User: Which surface does this 82-residue minibinder cover on its target, the tail completion protein gp17 from Herbaspirillum?

Target: MTLEETIVAAIQTVPALAAQPIRPNAADDADRAPYVIYRQVGGRREQVLRGDCGLANPRVQIDVYAETALQAASLKKAIRTAILDTPALSATLIDEGSGEDPASKLQRQRQDFSFWFQDPN

Starting binder: SPAADAVEATIRRVKNPEVRRRLLARLDEVRALGPRLTPVEVFDFGNLAVDNQDGMTSAELRAVLMALMALNREVNEREKNQ

Here is the predicted structure of the unmutated complex.
């Protein structure tokens, strides 16, 4: 499985999110909360991991959007548990935040993870 | 800890003595933290290995990083049980 497929599969183990949208980069216009947006963000500041070692160290931002702050926070914790329990991701929570998304007015919970992922091949 | 011992074994196989010394020094700091060791410190250890990748073969780098991944899992499991 790819990194993206592994992340999505982990999030889908959260019952409240199993049938909900999980999208790269941006929600579709028809998506209704709760939904999850994931995106790769910058890696290490000083050096990029050499690709020939068969490992990748991506940093992925995972946002959950919900109608209420309590629901968003609860879903963030469930996502965190699912991600940290996925051995193939070797995840570390690097940073987190919360707030109301100005465009959607939904409550947003952000988590930034570092992953160590074995590239297939 | 078995995970930390495995990290040490991989570092001792690094042929470049300056890189080996730097990584062993960091491992000593990590061991000294004992129960205070957090996943962020293990992540920072991985960052140090990557910062020194030019001084390692791909096999050496992979072995060190794989052992650090196992240490990361051990530390994450400990935190869940707090």
């Amino acid at each position: 499985m790819t990194l993206e497929e592994t992340i999505v599969a982990a999030i889908q183990t959260v019952p409240a999110l199993a049938a909900q949208p999980i999208r790269p980069n941006a929600a579709d216009d028809a998506d209704r909360a709760p939904y999850v947006i994931y995106r790769q963000v910058g890696g290490r500041r000083e050096q990029v991991l050499r690709g020939d070692c068969g490992l990748a160290n991506p940093r992925v931002q995972i946002d959950v959007y919900a109608e209420t702050a309590l629901q968003a926070a609860s879903l963030k914790k469930a996502i965190r548990t699912a991600i940290l329990d996925t051995p193939a991701l070797s995840a570390t929570l690097i940073d987190e935040g919360s707030g109301e998304d100005p465009a959607s007015k939904l409550q947003r919970q952000r988590q930034d993870f570092s992953f160590w992922f074995q590239d297939p091949n | 800890s078995p995970a930390a011992d495995a990290v040490e074994a991989t570092i001792r196989r690094v042929k470049n003595p300056e890189v080996r010394r730097r990584l062993l020094a960091r491992l000593d700091e990590v061991r000294a933290l004992g129960p205070r060791l957090t996943p962020v410190e293990v992540f920072d250890f991985g960052n140090l290995a990557v910062d020194n990748q030019d001084g390692m073969t791909s096999a050496e780098l992979r072995a060190v990083l794989m052992a650090l991944m196992a240490l990361n899992r051990e530390v994450n499991e400990r935190e869940k049980n707090q």

Model: Binder helices 3 and 4 cover the target strands bearing Thr92, Ser114 and Trp116, along with neighboring loop residues such as Leu49, Arg50 and Leu55. All structures and binding changes here are computed, not measured. Each mutant is compared with the parent sequence, meaning the best binder so far.

User: Gly46, in binder helix 3, only grazes target Trp116. What is the expected binding outcome of G46M?

Model: Probably improved binding, so G46M joins the parent sequence. Methionine rests against Trp116, likely filling space that glycine leaves empty, although binder Asp51 loses a salt bridge to target Arg44.

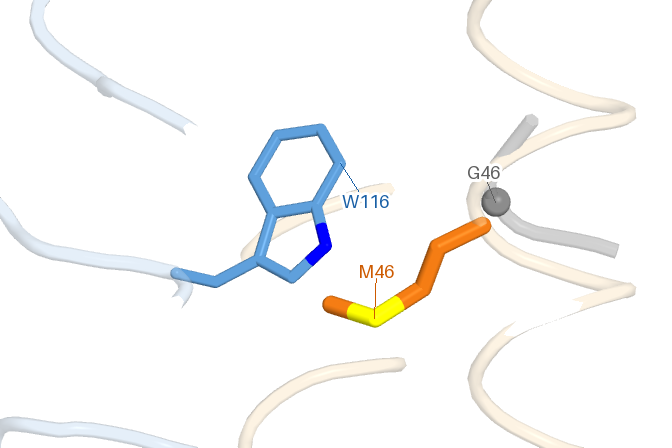
G46M beside target Trp116, with the old side chain gray, the new one orange and target residues blue. The close-ups each come from a single predicted structure, whose polar contacts are dashed; the description keeps to bonds found in a majority of the models.

User: In helix 4, Met69 contacts target Leu55, Ser90 and Trp116, while Asn72 skims target Ser90, Ala91 and Thr92. Verdict on M69I with N72L?

Model: Strongly detrimental, by prediction. No reliable bound arrangement emerges, so contacts cannot explain the loss or single out either replacement.

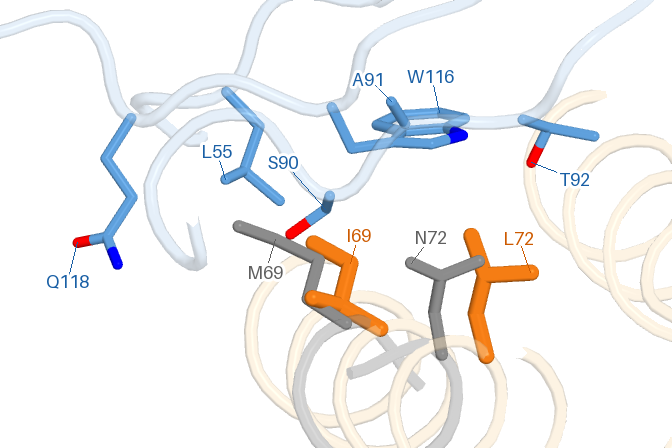
M69I and N72L with target Leu55, Ser90, Thr92 and Trp116.

User: Lys80, in helix 4, forms a salt bridge with target Asp85. What is the net effect of K80R?

Model: No net effect is predicted. Arginine keeps the bridge, suggesting that either positive side chain serves. Binder Asn47 gains a hydrogen bond to target Arg45, but the parent sequence stands.

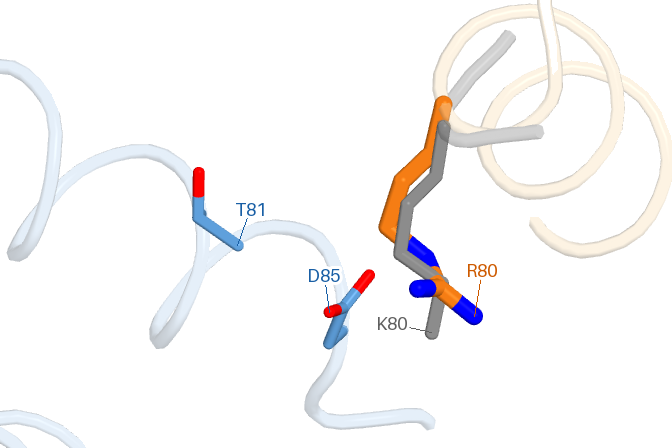
K80R with target Thr81 and Asp85.

User: In helix 3, Glu41 has no lasting target contact, and Met46 lies against target Trp116. True or false: E41D with M46P strengthens binding.

Model: False; predicted binding weakens. Proline still meets Trp116, but binder Val50 loses its packing there, as does binder Ser58 against target Asp52. Proline may distort the helix, though its effect is not isolated.

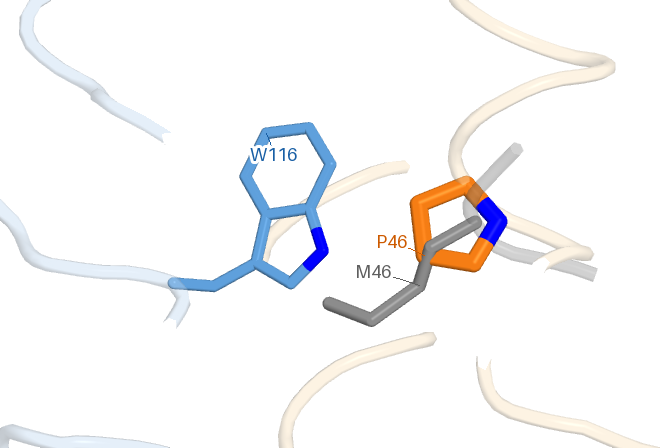
M46P beside target Trp116.

User: Leu61, in helix 4, rests against target Cys53. Does L61E retain, exceed or fall short of the parent sequence's binding?

Model: It is expected to fall short. Glutamate trades that contact for a salt bridge with target Arg50, which probably fails to repay the lost nonpolar packing.

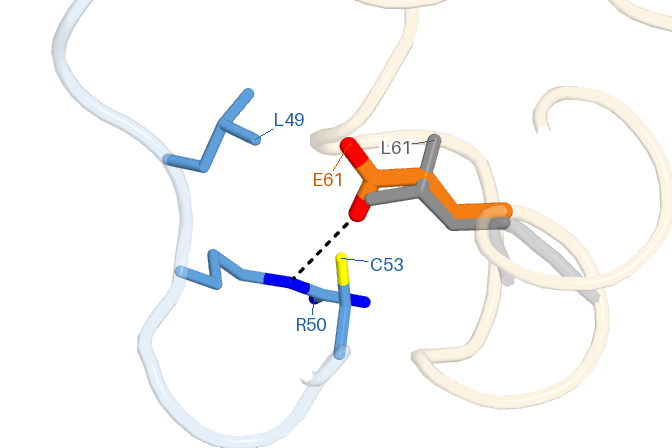
L61E with target Leu49, Arg50 and Cys53.

User: Val50, in helix 3, contacts target Gln47, Leu49 and Trp116, and Arg73, in helix 4, meets target Pro87. What is expected of V50I with R73P?

Model: Probably greatly diminished binding. The binder cannot be placed with confidence. Proline plausibly disrupts helix 4, though the bulkier isoleucine could contribute.

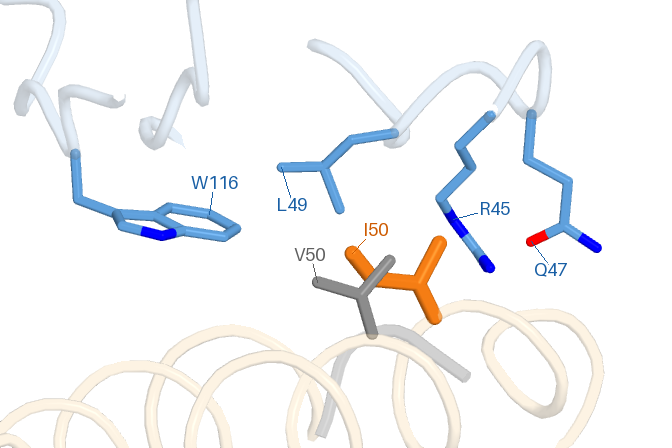
V50I with target Arg45, Gln47, Leu49 and Trp116.

User: Returning to binder Leu61, against target Cys53, what is the verdict on L61F?

Model: Likely neutral, so leucine stays. Phenylalanine reaches target Leu49 as well as Cys53, while binder Ser58 and Met69 lose some packing. Considering L61E too, this site seems to prefer a nonpolar side chain.

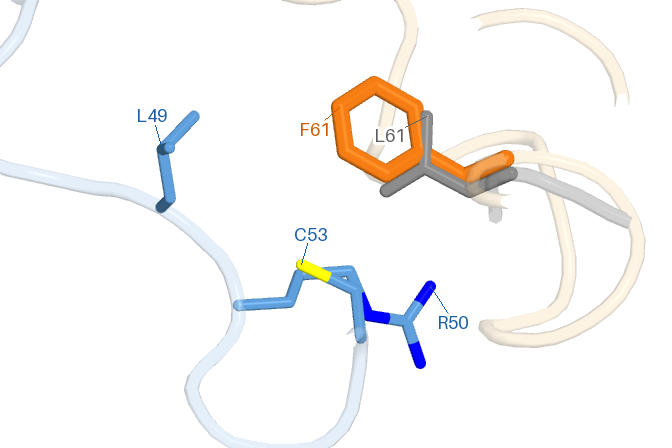
L61F with target Leu49, Arg50 and Cys53.

User: Pro39, in helix 3, brushes target Thr92, and binder Asn72 skims target Ser90 through Thr92. What is the net effect of P39T with N72D?

Model: A predicted net loss. Threonine settles against Thr92, while aspartate loses touch with it. Binder Phe43 shifts its contacts, and binder Met69 and Arg73 lose packing. An unpaired charge at position 72 may be costly, but either replacement could be responsible.

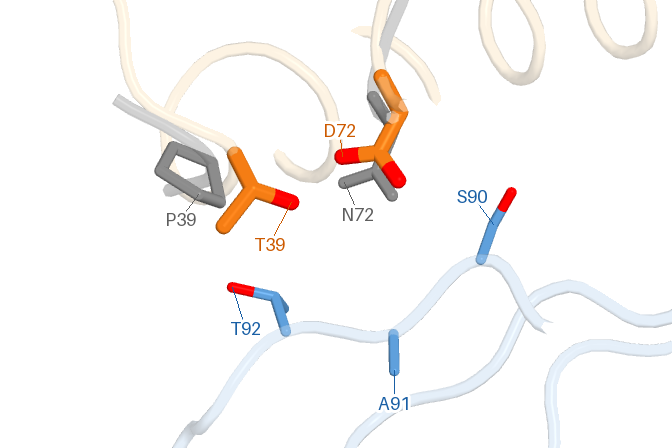
N72D and P39T with target Ser90, Ala91 and Thr92.

User: Binder Met69 spans target Leu55, Ser90 and Trp116. True or false: M69T strengthens binding.

Model: False; modelled binding gets weaker. Threonine keeps Ser90 and Trp116 but loses Leu55, probably because it lacks methionine's nonpolar reach.

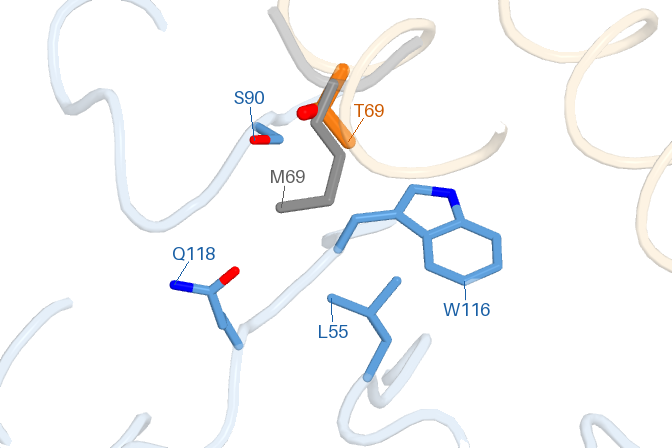
M69T with target Leu55, Ser90, Trp116 and Gln118.

User: Phe43, in helix 3, lies across target Thr92, Ile94 and Ser114. Does F43D retain, exceed or fall short of the parent sequence's binding?

Model: It exceeds it by a large predicted margin and is carried forward. Aspartate gives up Ile94, keeps Thr92, and hydrogen-bonds to target Ser114 and Trp116. Their hydroxyl and indole NH groups likely favor an acceptor, which phenylalanine's ring lacks.

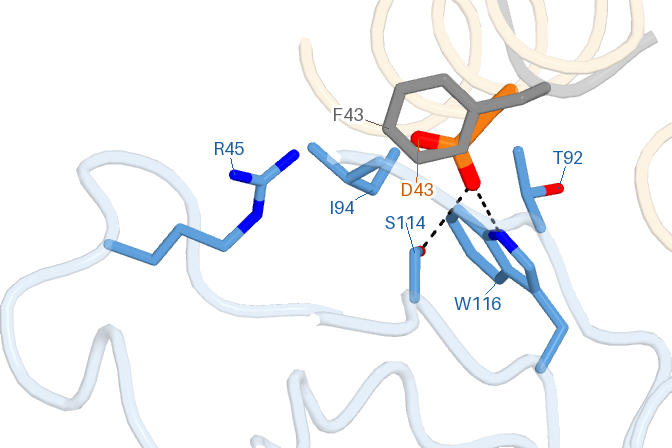
F43D with target Thr92, Ile94, Ser114 and Trp116.

User: Asp51, in helix 3, grazes target Gln47, and Asn76, in helix 4, hydrogen-bonds to the backbone of target Ala91. What is expected of D51E with N76Q?

Model: Probably improved binding, and both enter the parent sequence. Glutamate brushes target Arg45 and Gln47, and glutamine keeps the backbone bond. Binder Glu77 no longer sits close to target Asp85, which may ease repulsion, but neither replacement can be credited alone.

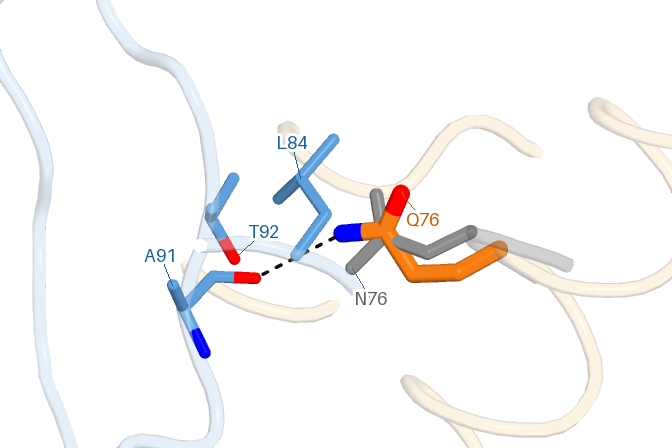
N76Q with target Leu84, Ala91 and Thr92.

User: Arg62, in helix 4, hydrogen-bonds to target Gln118 and the backbone of target Cys53 and Gly54. Verdict on R62Q?

Model: Predicted to be detrimental. Glutamine merely skims Cys53 and Gln118, and binder Asn47 and Gln53 also lose hydrogen bonds. Arginine's length and multiple donors probably secure this region.

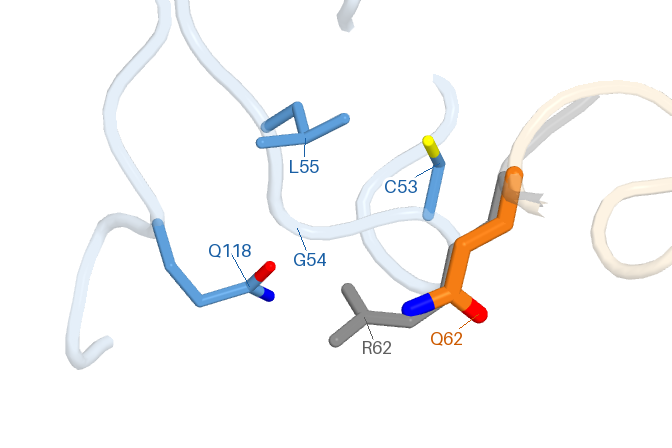
R62Q with target Cys53, Gly54, Leu55 and Gln118.

User: Binder Pro39 lightly touches target Thr92, and Met66, in helix 4, contacts target Leu55 and Gln118. What is the net effect of P39R with M66K?

Model: A large computed loss. Arginine reaches target Leu84 and Thr92 and bonds to target Ala91's backbone, while binder Gln76 loses its bond there. Lysine hardly meets methionine's partners, and binder Arg62 loses its Gln118 bond. Competition for Ala91 and poorer packing may both contribute.

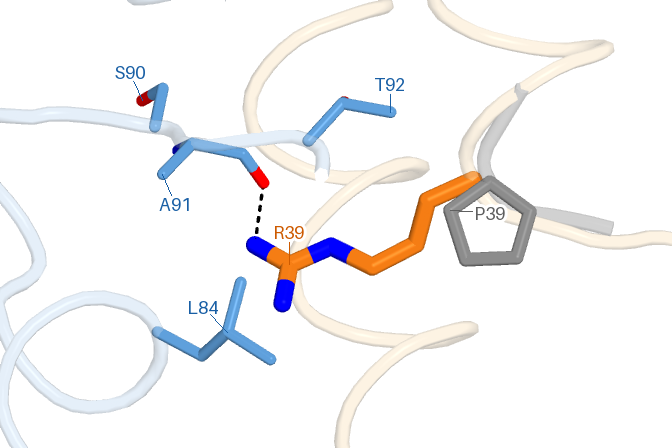
P39R with target Leu84, Ser90, Ala91 and Thr92.

User: Asn47, in helix 3, hydrogen-bonds to target Arg45, and Ser58, in helix 4, to target Arg50 and Asp52. True or false: N47Q with S58K strengthens binding.

Model: False; predicted binding is essentially unchanged, and neither is kept. Glutamine adds a bond to target Asn57 and packing against target Trp116, while lysine touches Asp52 without serine's bonds. Gains and losses may cancel.

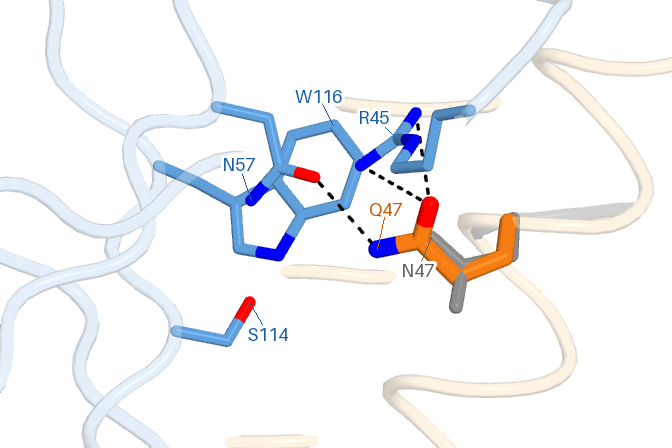
N47Q with target Arg45, Asn57, Ser114 and Trp116.

User: Binder Asn47 bonds to target Arg45, and binder Glu51 brushes target Arg45 and Gln47. Does N47L with E51G retain, exceed or fall short of the parent sequence's binding?

Model: It is expected to retain it, leaving the parent sequence as is. Leucine leans on target Trp116, perhaps offsetting the lost bond, and glycine only grazes Gln47.

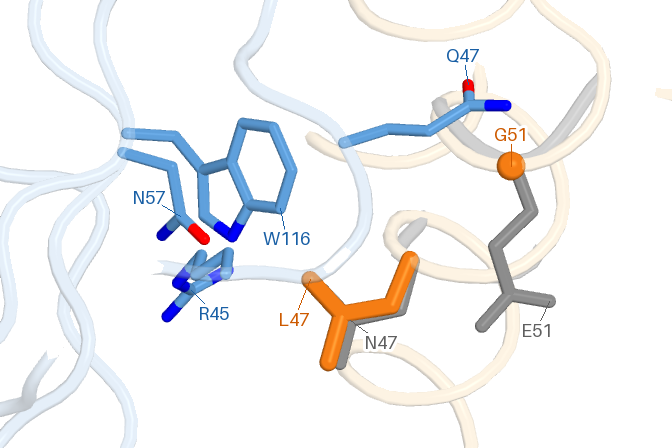
N47L and E51G with target Arg45, Gln47 and Trp116.

User: Binder Asp43 hydrogen-bonds to target Ser114 and Trp116. What is the expected outcome of D43Y?

Model: Probably much weaker binding. Tyrosine covers target Thr92, Ile94 and Ser114 but makes neither bond, its hydroxyl presumably sitting too far out.

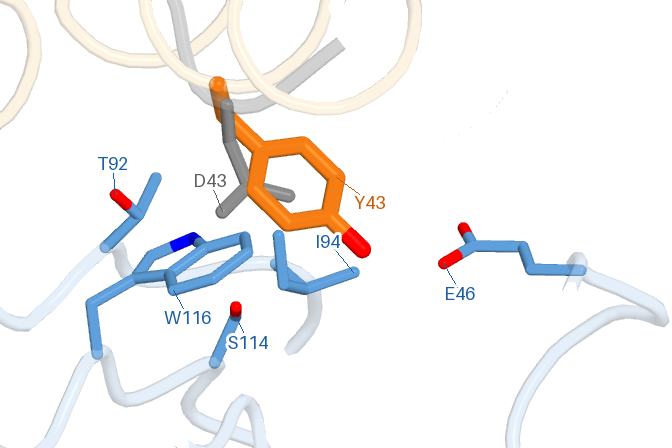
D43Y with target Thr92, Ile94, Ser114 and Trp116.

User: Binder Arg62 bonds to target Cys53, Gly54 and Gln118. Verdict on R62S?

Model: Detrimental, as modelled. Serine scarcely reaches Cys53, and binder Val50 and Met66 lose packing. Like glutamine, it seems too short to sustain arginine's bonds.

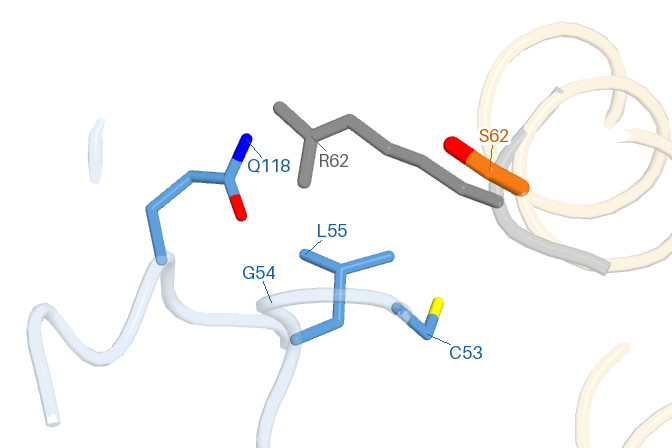
R62S with target Cys53, Gly54, Leu55 and Gln118.

User: Binder Asp43 touches target Thr92 and bonds to target Ser114 and Trp116. What is the net effect of D43F?

Model: A large predicted loss. Phenylalanine regains its original packing without those bonds, and binder Asn47 and Val50 lose contact with target Arg45. This reversal supports a preference for polar pairing here.

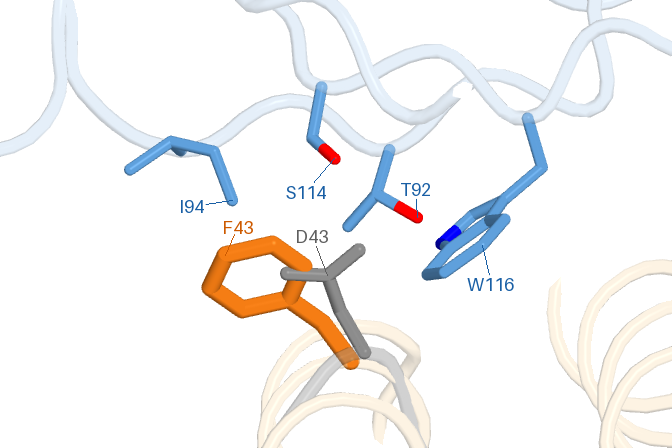
D43F with target Thr92, Ile94, Ser114 and Trp116.

User: Binder Pro39 grazes target Thr92, and Met56, in a binder loop, bonds through its backbone to target Arg50. True or false: P39S with M56F strengthens binding.

Model: False; computed binding weakens. Serine gains a hydrogen bond to Thr92, phenylalanine keeps the backbone bond, and binder Val50 loses contact with target Arg45. These changes do not clearly explain the decline.

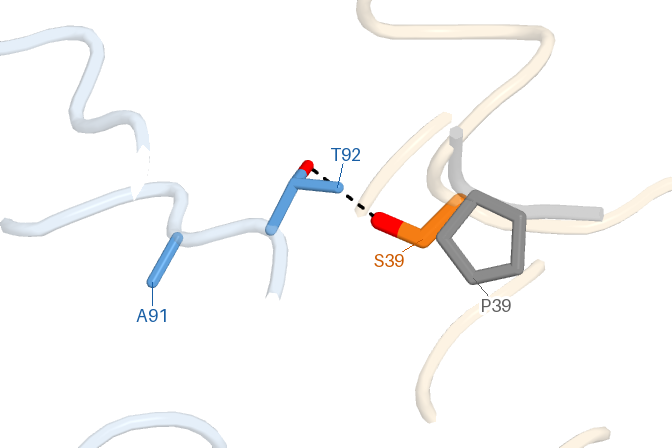
P39S with target Ala91 and Thr92.

User: Which design comes out best overall?

Model: The one carrying F43D, G46M, D51E and N76Q, which has a confidently modelled interface and is predicted to bind far better than the start.

Final binder: SPAADAVEATIRRVKNPEVRRRLLARLDEVRALGPRLTPVEVDDFMNLAVENQDGMTSAELRAVLMALMALNREVQEREKNQ

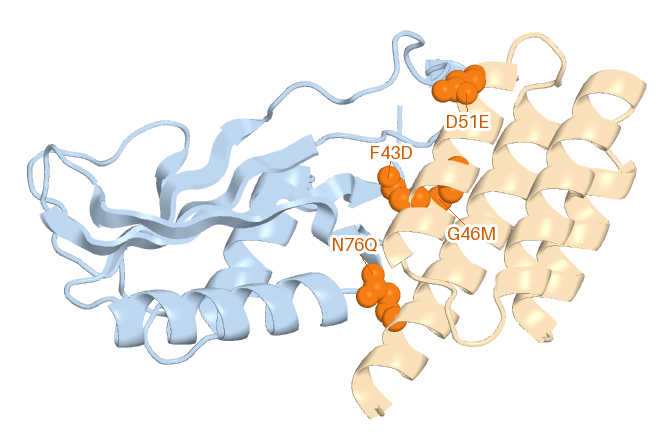
The final complex, with the target pale blue, the binder pale orange and side chains that differ from the start as orange spheres.

User: What does this target want from a binder?

Model: The predictions most strongly favor aspartate at binder position 43, pairing with target Ser114 and Trp116. They also favor methionine at 46 against Trp116, methionine at 69 reaching target Leu55, a nonpolar side chain at 61, and arginine at 62 to bond with the target backbone. Binder Glu51 and Gln76 help as a pair, and position 80 accepts lysine or arginine. Binder Val50 and Met66 supply packing, though neither is tested alone.

The predictions disfavor aromatic rings at 43, shorter side chains at 62 and 69, and glutamate at 61. Less certainly, since the evidence comes from paired replacements, they argue against new prolines in the interface helices and against replacing binder Pro39 or Asn72.